Nanobody design against a Natrinema cupin

The target is the Cupin 2 conserved barrel domain protein from Natrinema.

Target sequence: MTEPLLRRGADLEYETVDAADGLEKAVLLNDDHGAPTFAIRRFVLEPGAEVPKHTNDVEHEQYVLAGEYTVGLEDEEYEVEAGDSLLIPAGTVHWYRNESDRPGAFICAVPNGDDEIELLE

Starting nanobody, numbered sequentially rather than by an antibody scheme: QVQLAESGGGLVQPGGSLRLSCSASGGTDGIVWMGWYRQAPGKQRELVASIFLGGGGSTNYADSVKGRFTISRDNVEKRVYLEMNNLKPEDTAVYYCNAFDGIYHYWGQGTQVTVSS

Folding the sequences together gives this model.
Amino acid sequence: MTEPLLRRGADLEYETVDAADGLEKAVLLNDDHGAPTFAIRRFVLEPGAEVPKHTNDVEHEQYVLAGEYTVGLEDEEYEVEAGDSLLIPAGTVHWYRNESDRPGAFICAVPNGDDEIELLE
Amino acid sequence: QVQLAESGGGLVQPGGSLRLSCSASGGTDGIVWMGWYRQAPGKQRELVASIFLGGGGSTNYADSVKGRFTISRDNVEKRVYLEMNNLKPEDTAVYYCNAFDGIYHYWGQGTQVTVSS
Repeated sequence: MTEPLLRRGADLEYETVDAADGLEKAVLLNDDHGAPTFAIRRFVLEPGAEVPKHTNDVEHEQYVLAGEYTVGLEDEEYEVEAGDSLLIPAGTVHWYRNESDRPGAFICAVPNGDDEIELLE
Repeated sequence: QVQLAESGGGLVQPGGSLRLSCSASGGTDGIVWMGWYRQAPGKQRELVASIFLGGGGSTNYADSVKGRFTISRDNVEKRVYLEMNNLKPEDTAVYYCNAFDGIYHYWGQGTQVTVSS
């Protein structure tokens, strides 16, 4: 049985996402930490960041923590800001662009498993 | 309560150099990104250079300063530097340090850089 766990923000380890420009990812909690069902990740979109059009095999639920940036969902574009929430169903084409001069950040929840980015271009 | 202190500003002739420093104190453990912004009179504040403190240390620069400015960090402390070379009159501005912890932004009070004959 998995023990309760607290991870401090200062202990988070960010990795650059190779498929994107200016996107950094930290896993907050996932199955490596004993979470059985889903993972929570935090992403930072550096100023000028571009995440190309892609799909994922699983749904993503997101909450915007900071900044203002653009999200493409299928054929629509949305400007998001801190406090907004997004549902991105499995197979939905989406992309991000941070056209501001400040970093953006969001929390992303995803089912445990193989969450690979499939680039469309 | 993150607090930022900038230093190194001043008056310099065109073609000269300055080195700005920004130190962060007070709960700095969560800072993941730091940037230098500048604001000239009558203009909007603009990002000049930034460095990601987590991961691999990614750096970014405004086109107007590429090749002339270099951002760097102290690997042990949350301190960043901006080396400014070949300075031009259009670089005249108040330079501000900003730190980002993934949720909140923190601003310094700014340091004046003046490039004039």

Every structure and every shift in binding here comes from a computational model, and none is measured.

Round 1. Flagging p.Phe52Tyr: predicted to bind far more loosely than the starting design. Binder Phe52, in CDR2, sits against target Tyr14, Glu24, Val44 and Glu46, whereas the variant cannot be placed reliably. Tyrosine adds only a hydroxyl, which suggests that this site lacks the room or a partner for one. The start remains the working design.

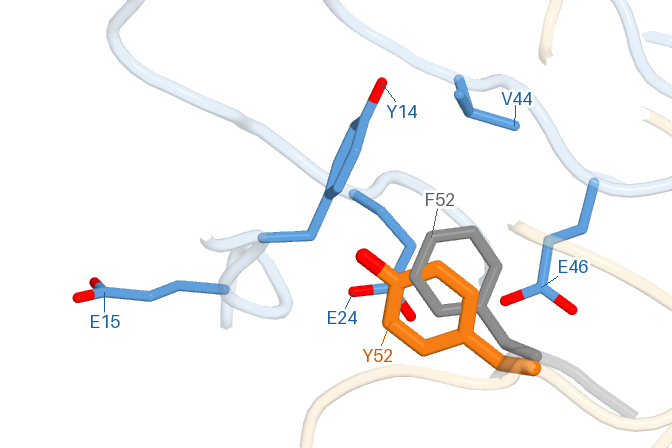
The p.Phe52Tyr variant laid onto the earlier pose, with the old side chain gray, the new one orange, and target Tyr14, Glu24, Val44 and Glu46 blue. Only one of the repeated predictions is pictured each time, with dashes for its possible hydrogen bonds; only those that persist from model to model count as bonds in the text.

Round 2. On this prediction, p.Gly55Pro would make binding about the same. Binder Gly55 in CDR2 grazes target Tyr14, and proline also brushes Thr16. Binder Phe52 trades target Val44 and Glu46 for Thr16, while binder Trp33 and Ser58 pick up Glu46. The gains and losses may cancel, and the change is dropped.

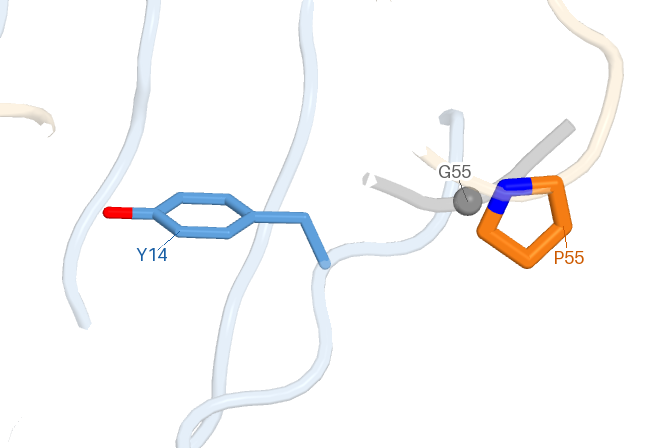
Close-up of p.Gly55Pro with target Tyr14.

Round 3. What p.Trp33Arg does, in the model, is sharply reduce binding. The binder's CDR1 tryptophan rests on target Pro47 and Pro103; with arginine, no dependable complex emerges. Aromatic faces stack well on proline rings, and a flexible, charged side chain is probably a poor substitute. Trp33 stays.

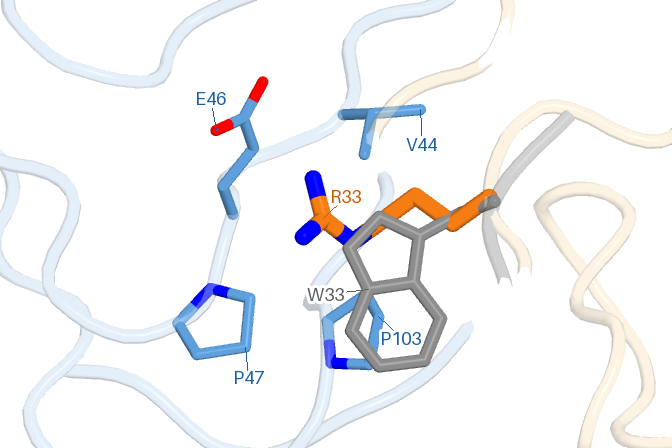
Close-up of p.Trp33Arg with target Val44, Glu46, Pro47 and Pro103.

Round 4. The change p.Val32Ile appears inconsequential for predicted binding. Either CDR1 side chain leans on target Tyr14, so the extra carbon seems tolerated without adding much. Binder Arg45 also comes near the like-charged target Arg102. Valine is retained.

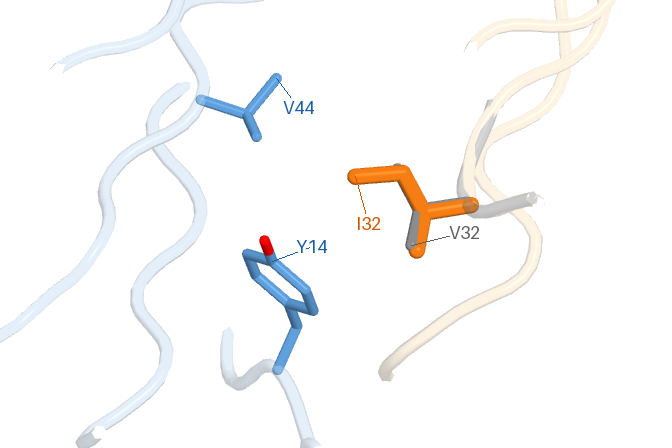
Close-up of p.Val32Ile with target Tyr14 and Val44.

Round 5. Flagging p.Val32Asn/p.Ile103Arg: computed to be far looser than the working design. Beforehand, binder Val32 meets target Tyr14, and binder Ile103 in CDR3 skims target Arg42, Leu65 and Ala66. Afterwards the binding mode is uncertain. Lost nonpolar contact or repulsion from Arg42 could be responsible, but the pair does not separate them. Neither change is kept.

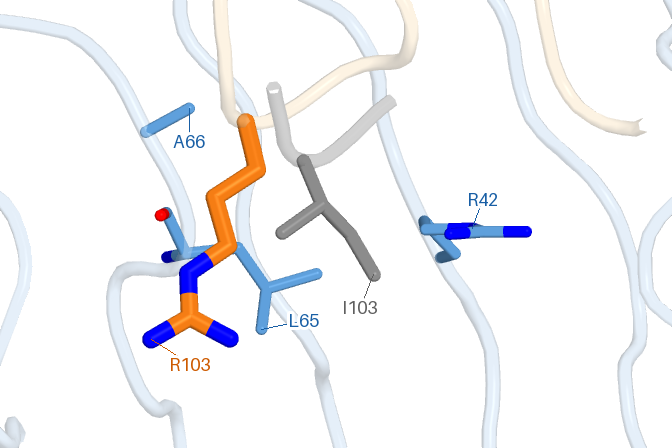
The p.Ile103Arg change laid onto the earlier pose, with target Arg42, Leu65 and Ala66.

Round 6. On this prediction, p.Val32Asp/p.Gly55Gln would make binding much weaker. Both original residues border target Tyr14, the glycine only lightly, and the variant finds no convincing placement. A polar residue at binder position 32 again accompanies a large loss, hinting at a nonpolar preference, though neither case isolates it. Both changes are discarded.

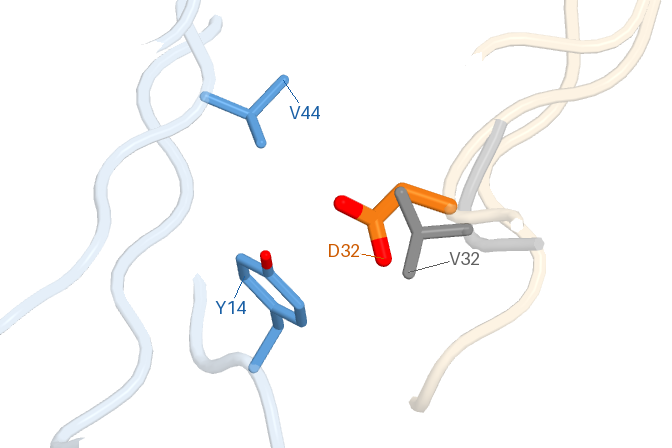
The p.Val32Asp change laid onto the earlier pose, with target Tyr14 and Val44.

Round 7. What p.Asp101Asn/p.Ile103Asn does, basically, is reduce predicted binding. In CDR3, binder position 101 keeps its faint contact with target Arg42, while binder position 103 leaves Arg42 but still grazes Leu65 and Ala66. Removing a negative charge near arginine could matter, as could putting an amide beside nonpolar residues. The working design stands.

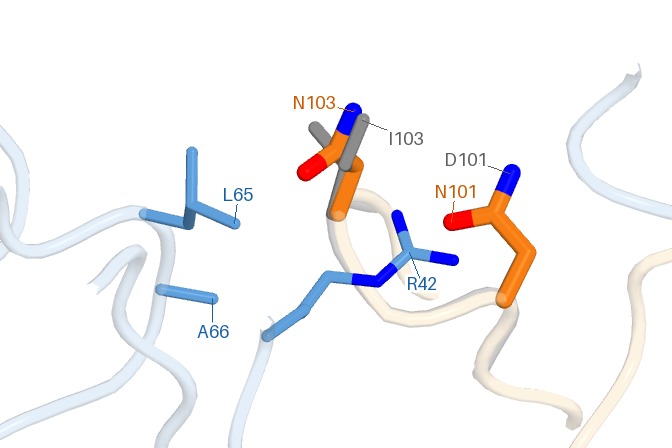
Close-up of p.Asp101Asn/p.Ile103Asn with target Arg42, Leu65 and Ala66.

Round 8. The pair p.Ser58Arg/p.Gly102Ala appears beneficial to modelled binding. Binder Ser58 in CDR2 hardly reaches target Glu24 and Glu46, whereas the long, positive arginine forms salt bridges with target Asp21 and Glu46. In CDR3, binder Gly102 only skims target Arg42, Leu65, Ala66 and Ala105, while alanine settles against Arg42. Binder Trp33 also gains target Glu46, although binder Arg45 nears target Arg102. Charge pairing and the added methyl are both plausible contributors, and neither can be credited alone. Both enter the working design.

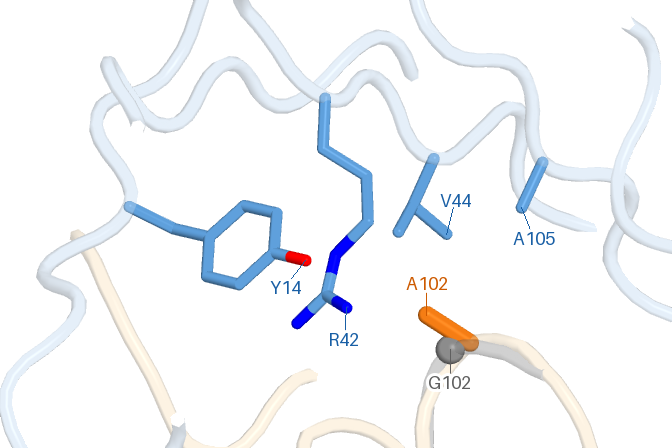
Close-up of p.Gly102Ala with target Tyr14, Arg42, Val44 and Ala105.

Round 9. Flagging p.Phe52Glu/p.His105Ile: expected to be far looser than the working design. Glutamate at binder position 52 gives up the ring's contacts with target Tyr14 and Val44 and puts negative charge beside Glu24 and Glu46. In CDR3, binder His105 lies against target Pro103, but isoleucine merely brushes target Arg102. Repulsion and lost packing probably outweigh the gains elsewhere, including a backbone hydrogen bond from binder Gly54 to target Tyr14. The pair is dropped.

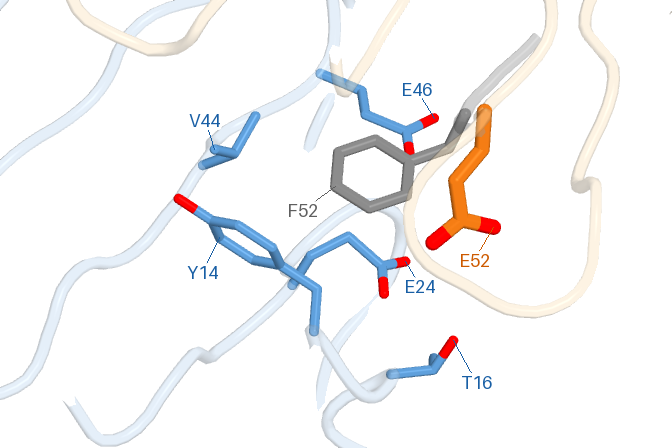
Close-up of p.Phe52Glu with target Tyr14, Glu24, Val44 and Glu46.

Round 10. On this prediction, p.Gly54Asn would make little difference to binding. Binder Gly54 in CDR2 has no consistent partner, and asparagine reaches target Tyr14. Binder Arg45 also moves away from target Arg102. Neither apparent advantage shows in the outcome, so glycine stays.

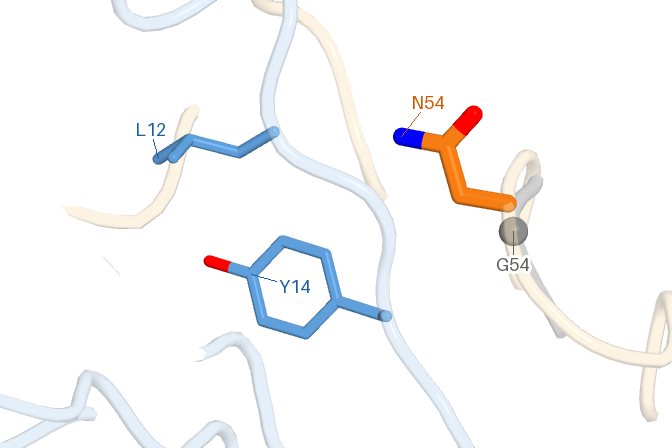
Close-up of p.Gly54Asn with target Leu12 and Tyr14.

Round 11. What p.Gly30Arg does is leave computed binding about as it was. Binder Gly30 in CDR1 makes no lasting contact, and arginine only grazes target Gly9 and Ala10, forming no salt bridge. Binder Arg45 again parts from target Arg102. Added positive charge seems of little use without an acidic partner, and it is not kept.

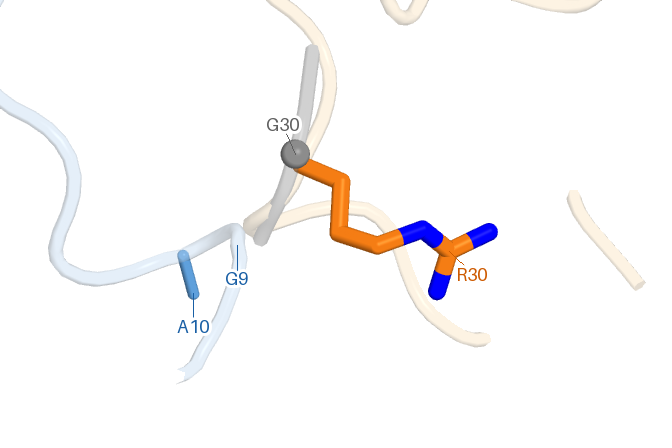
Close-up of p.Gly30Arg with target Gly9 and Ala10.

Round 12. The change p.Gly54His appears inconsequential for predicted binding. Unlike glycine, histidine rests against target Tyr14. Binder Arg58 adds packing with target Glu46, and binder Arg45 leaves target Arg102. Two different side chains now reach Tyr14 from this position without benefit, suggesting a peripheral contact. The working design is unchanged.

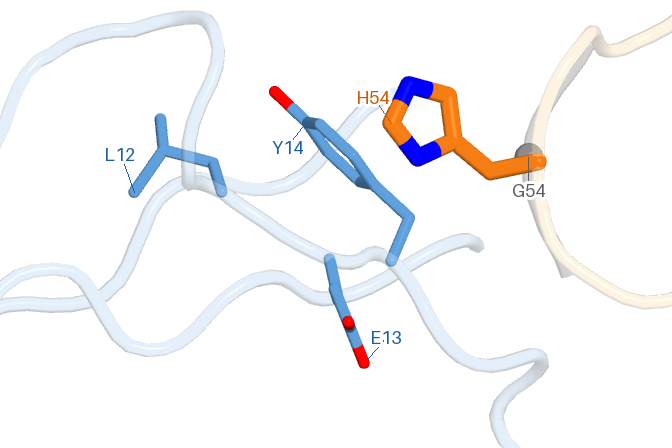
Close-up of p.Gly54His with target Leu12, Glu13 and Tyr14.

Round 13. Flagging p.Phe100Ser/p.Asp101Glu: predicted to be far looser than the working design. Binder Phe100 in CDR3 covers target Ala66, Pro103 and Ala105, and binder Asp101 lightly meets target Arg42. The variant has no trustworthy pose. Stripping the ring from a nonpolar patch seems the likelier cause, since glutamate preserves the charge, but the two are not tested apart. Neither is adopted.

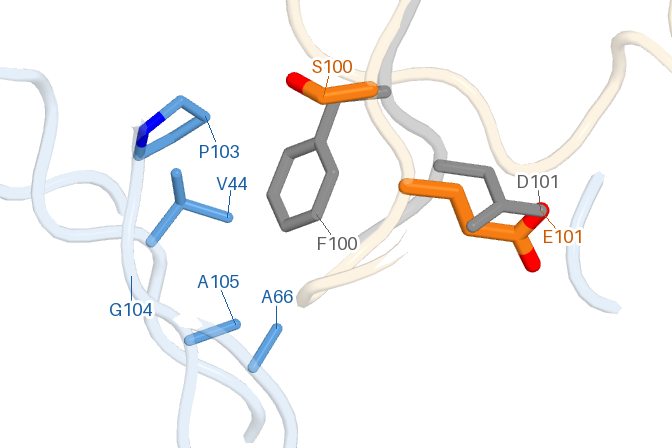
The p.Phe100Ser/p.Asp101Glu variant laid onto the earlier pose, with target Ala66, Pro103 and Ala105.

Round 14. On this prediction, p.Asp101Trp would make binding weaker. The binder's aspartate just reaches target Arg42, while tryptophan finds no stable partner. Binder Ala102 swaps its packing against Arg42 for a backbone hydrogen bond, and binder Ile103 gains target Leu65. As in round 7, losing a negative charge near Arg42 may be the cost. Aspartate stays.

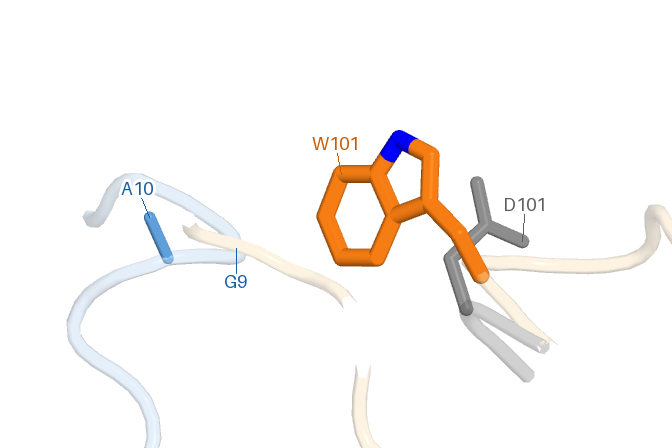
Close-up of p.Asp101Trp with target Gly9 and Ala10.

Round 15. What p.His105Tyr does, basically, is boost predicted binding. The binder's histidine packs only against target Pro103. Tyrosine keeps that contact, adds target Ala66 and Arg102, and hydrogen-bonds to the target backbone at Gly67 and Pro103. Its longer reach and hydroxyl probably explain the gain. Binder Phe100 also picks up target Gly104, while binder Leu47 loses target Asp101. Binder Arg45 leaves target Arg102, though that shift brings no evident benefit in rounds 10 to 12. Tyr105 joins the working design.

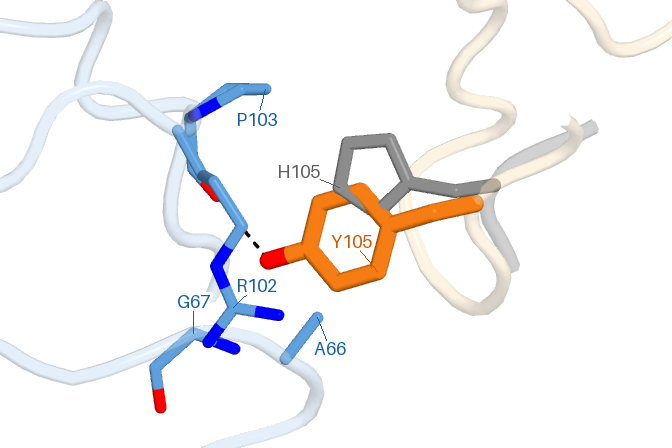
Close-up of p.His105Tyr with target Ala66, Gly67, Arg102 and Pro103.

Round 16. The change p.Trp33Ser appears detrimental to modelled binding. Binder Trp33 spans target Glu46, Pro47 and Pro103, whereas serine scarcely reaches Pro103. Binder Asn60 also loses its hydrogen bond to Glu46, and new contacts from binder Leu47 and Arg58 do not compensate. Together with round 3, this points to a need for the broad ring, which is retained.

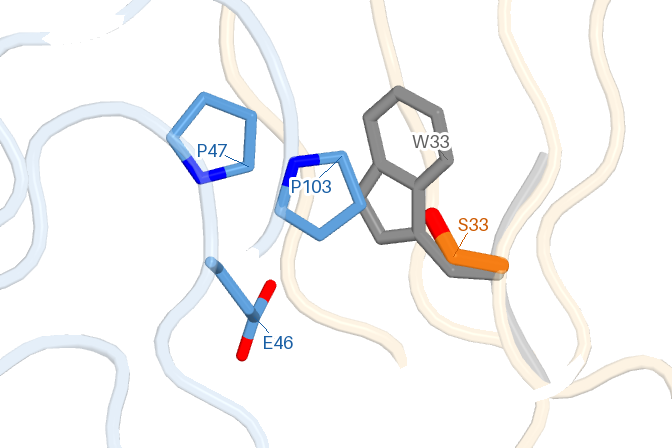
Close-up of p.Trp33Ser with target Glu46, Pro47 and Pro103.

Round 17. Flagging p.Asp29Gln: probably indistinguishable from the working design in computed binding. Both CDR1 residues lie against Ala10 in a target helix, so this contact seems not to depend on charge. The change is set aside.

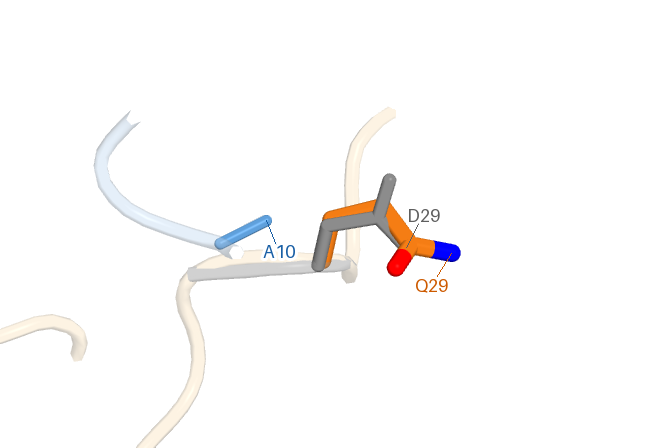
Close-up of p.Asp29Gln with target Ala10.

Round 18. On this prediction, p.Ser50Tyr would leave binding much the same. Binder Ser50 in CDR2 grazes target Glu46; tyrosine hydrogen-bonds to it and presses against both it and target Pro47. Binder Leu47 and Gly54 gain contacts too, but binder Trp33, Phe52 and Asn60 all lose theirs with Glu46. Tyrosine seems mainly to displace existing partners, and serine stays.

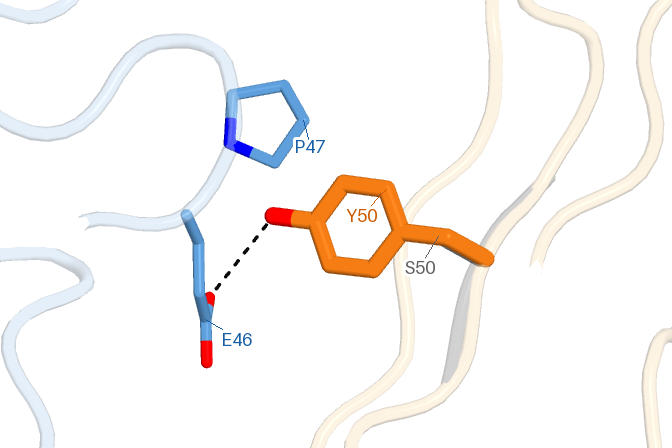
Close-up of p.Ser50Tyr with target Glu46 and Pro47.

Round 19. What p.Gly55Ile does is leave predicted binding roughly as it was. Where glycine brushes target Tyr14, isoleucine lies against target Glu13 and Glu15 and makes backbone hydrogen bonds with Tyr14 and Thr16. Binder Phe100 gains target Val44, but binder Phe52 abandons Val44 and Glu46 for Glu15 and Thr16. As with proline, that shift may offset the gains. The change is not carried forward.

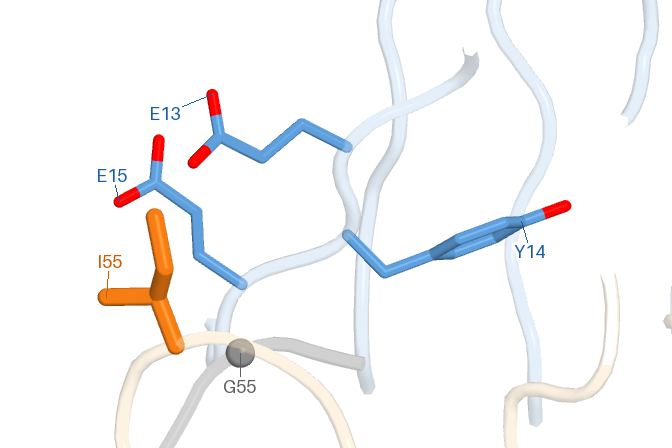
Close-up of p.Gly55Ile with target Glu13, Tyr14 and Glu15.

The best design overall carries p.Ser58Arg/p.Gly102Ala/p.His105Tyr. It is predicted to bind far better than the start, with a confidently modelled interface.

Final sequence: QVQLAESGGGLVQPGGSLRLSCSASGGTDGIVWMGWYRQAPGKQRELVASIFLGGGGRTNYADSVKGRFTISRDNVEKRVYLEMNNLKPEDTAVYYCNAFDAIYYYWGQGTQVTVSS

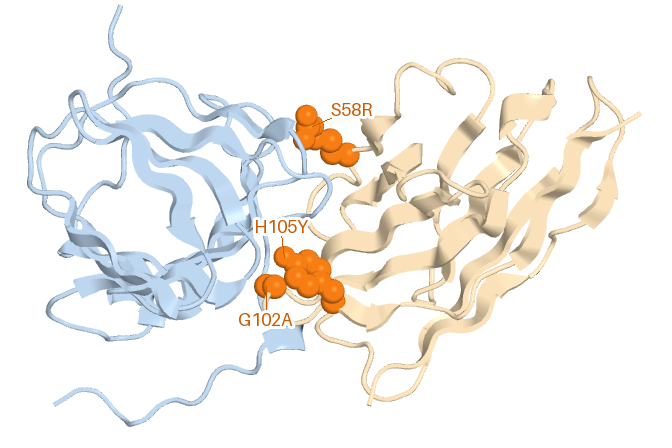
The whole final complex, with the target pale blue, the binder pale orange and the side chains that differ from the start as orange spheres.

Against this target, the predictions favor an interface built on aromatic side chains. Binder Trp33 covers target Pro47 and Pro103, binder Phe52 sits on target Tyr14 and Val44, and binder Phe100 covers the target's Ala66, Pro103 and Ala105 patch. Binder Tyr105 extends that packing and adds hydrogen bonds to the target backbone.

Around these rings, they favor complementary charge and compact nonpolar groups. Binder Arg58 faces target Asp21 and Glu46, and binder Ala102 meets target Arg42, though these changes are supported only as a pair. Aspartate seems preferred at binder position 101, and valine or isoleucine at 32. From the framework, binder Tyr37 and Asn60 supply hydrogen bonds whose importance is untested.

The predictions argue against replacing the binder's Trp33 with a small or charged residue, adding even a hydroxyl to its Phe52, or putting tryptophan at its position 101. Paired changes also caution against an acid at binder position 52 and polar residues at 32, 100 and 103. The changes tried at binder positions 29, 30, 50, 54 and 55 bring no predicted gain, even where they add contacts, so a new contact is best weighed against whatever it displaces.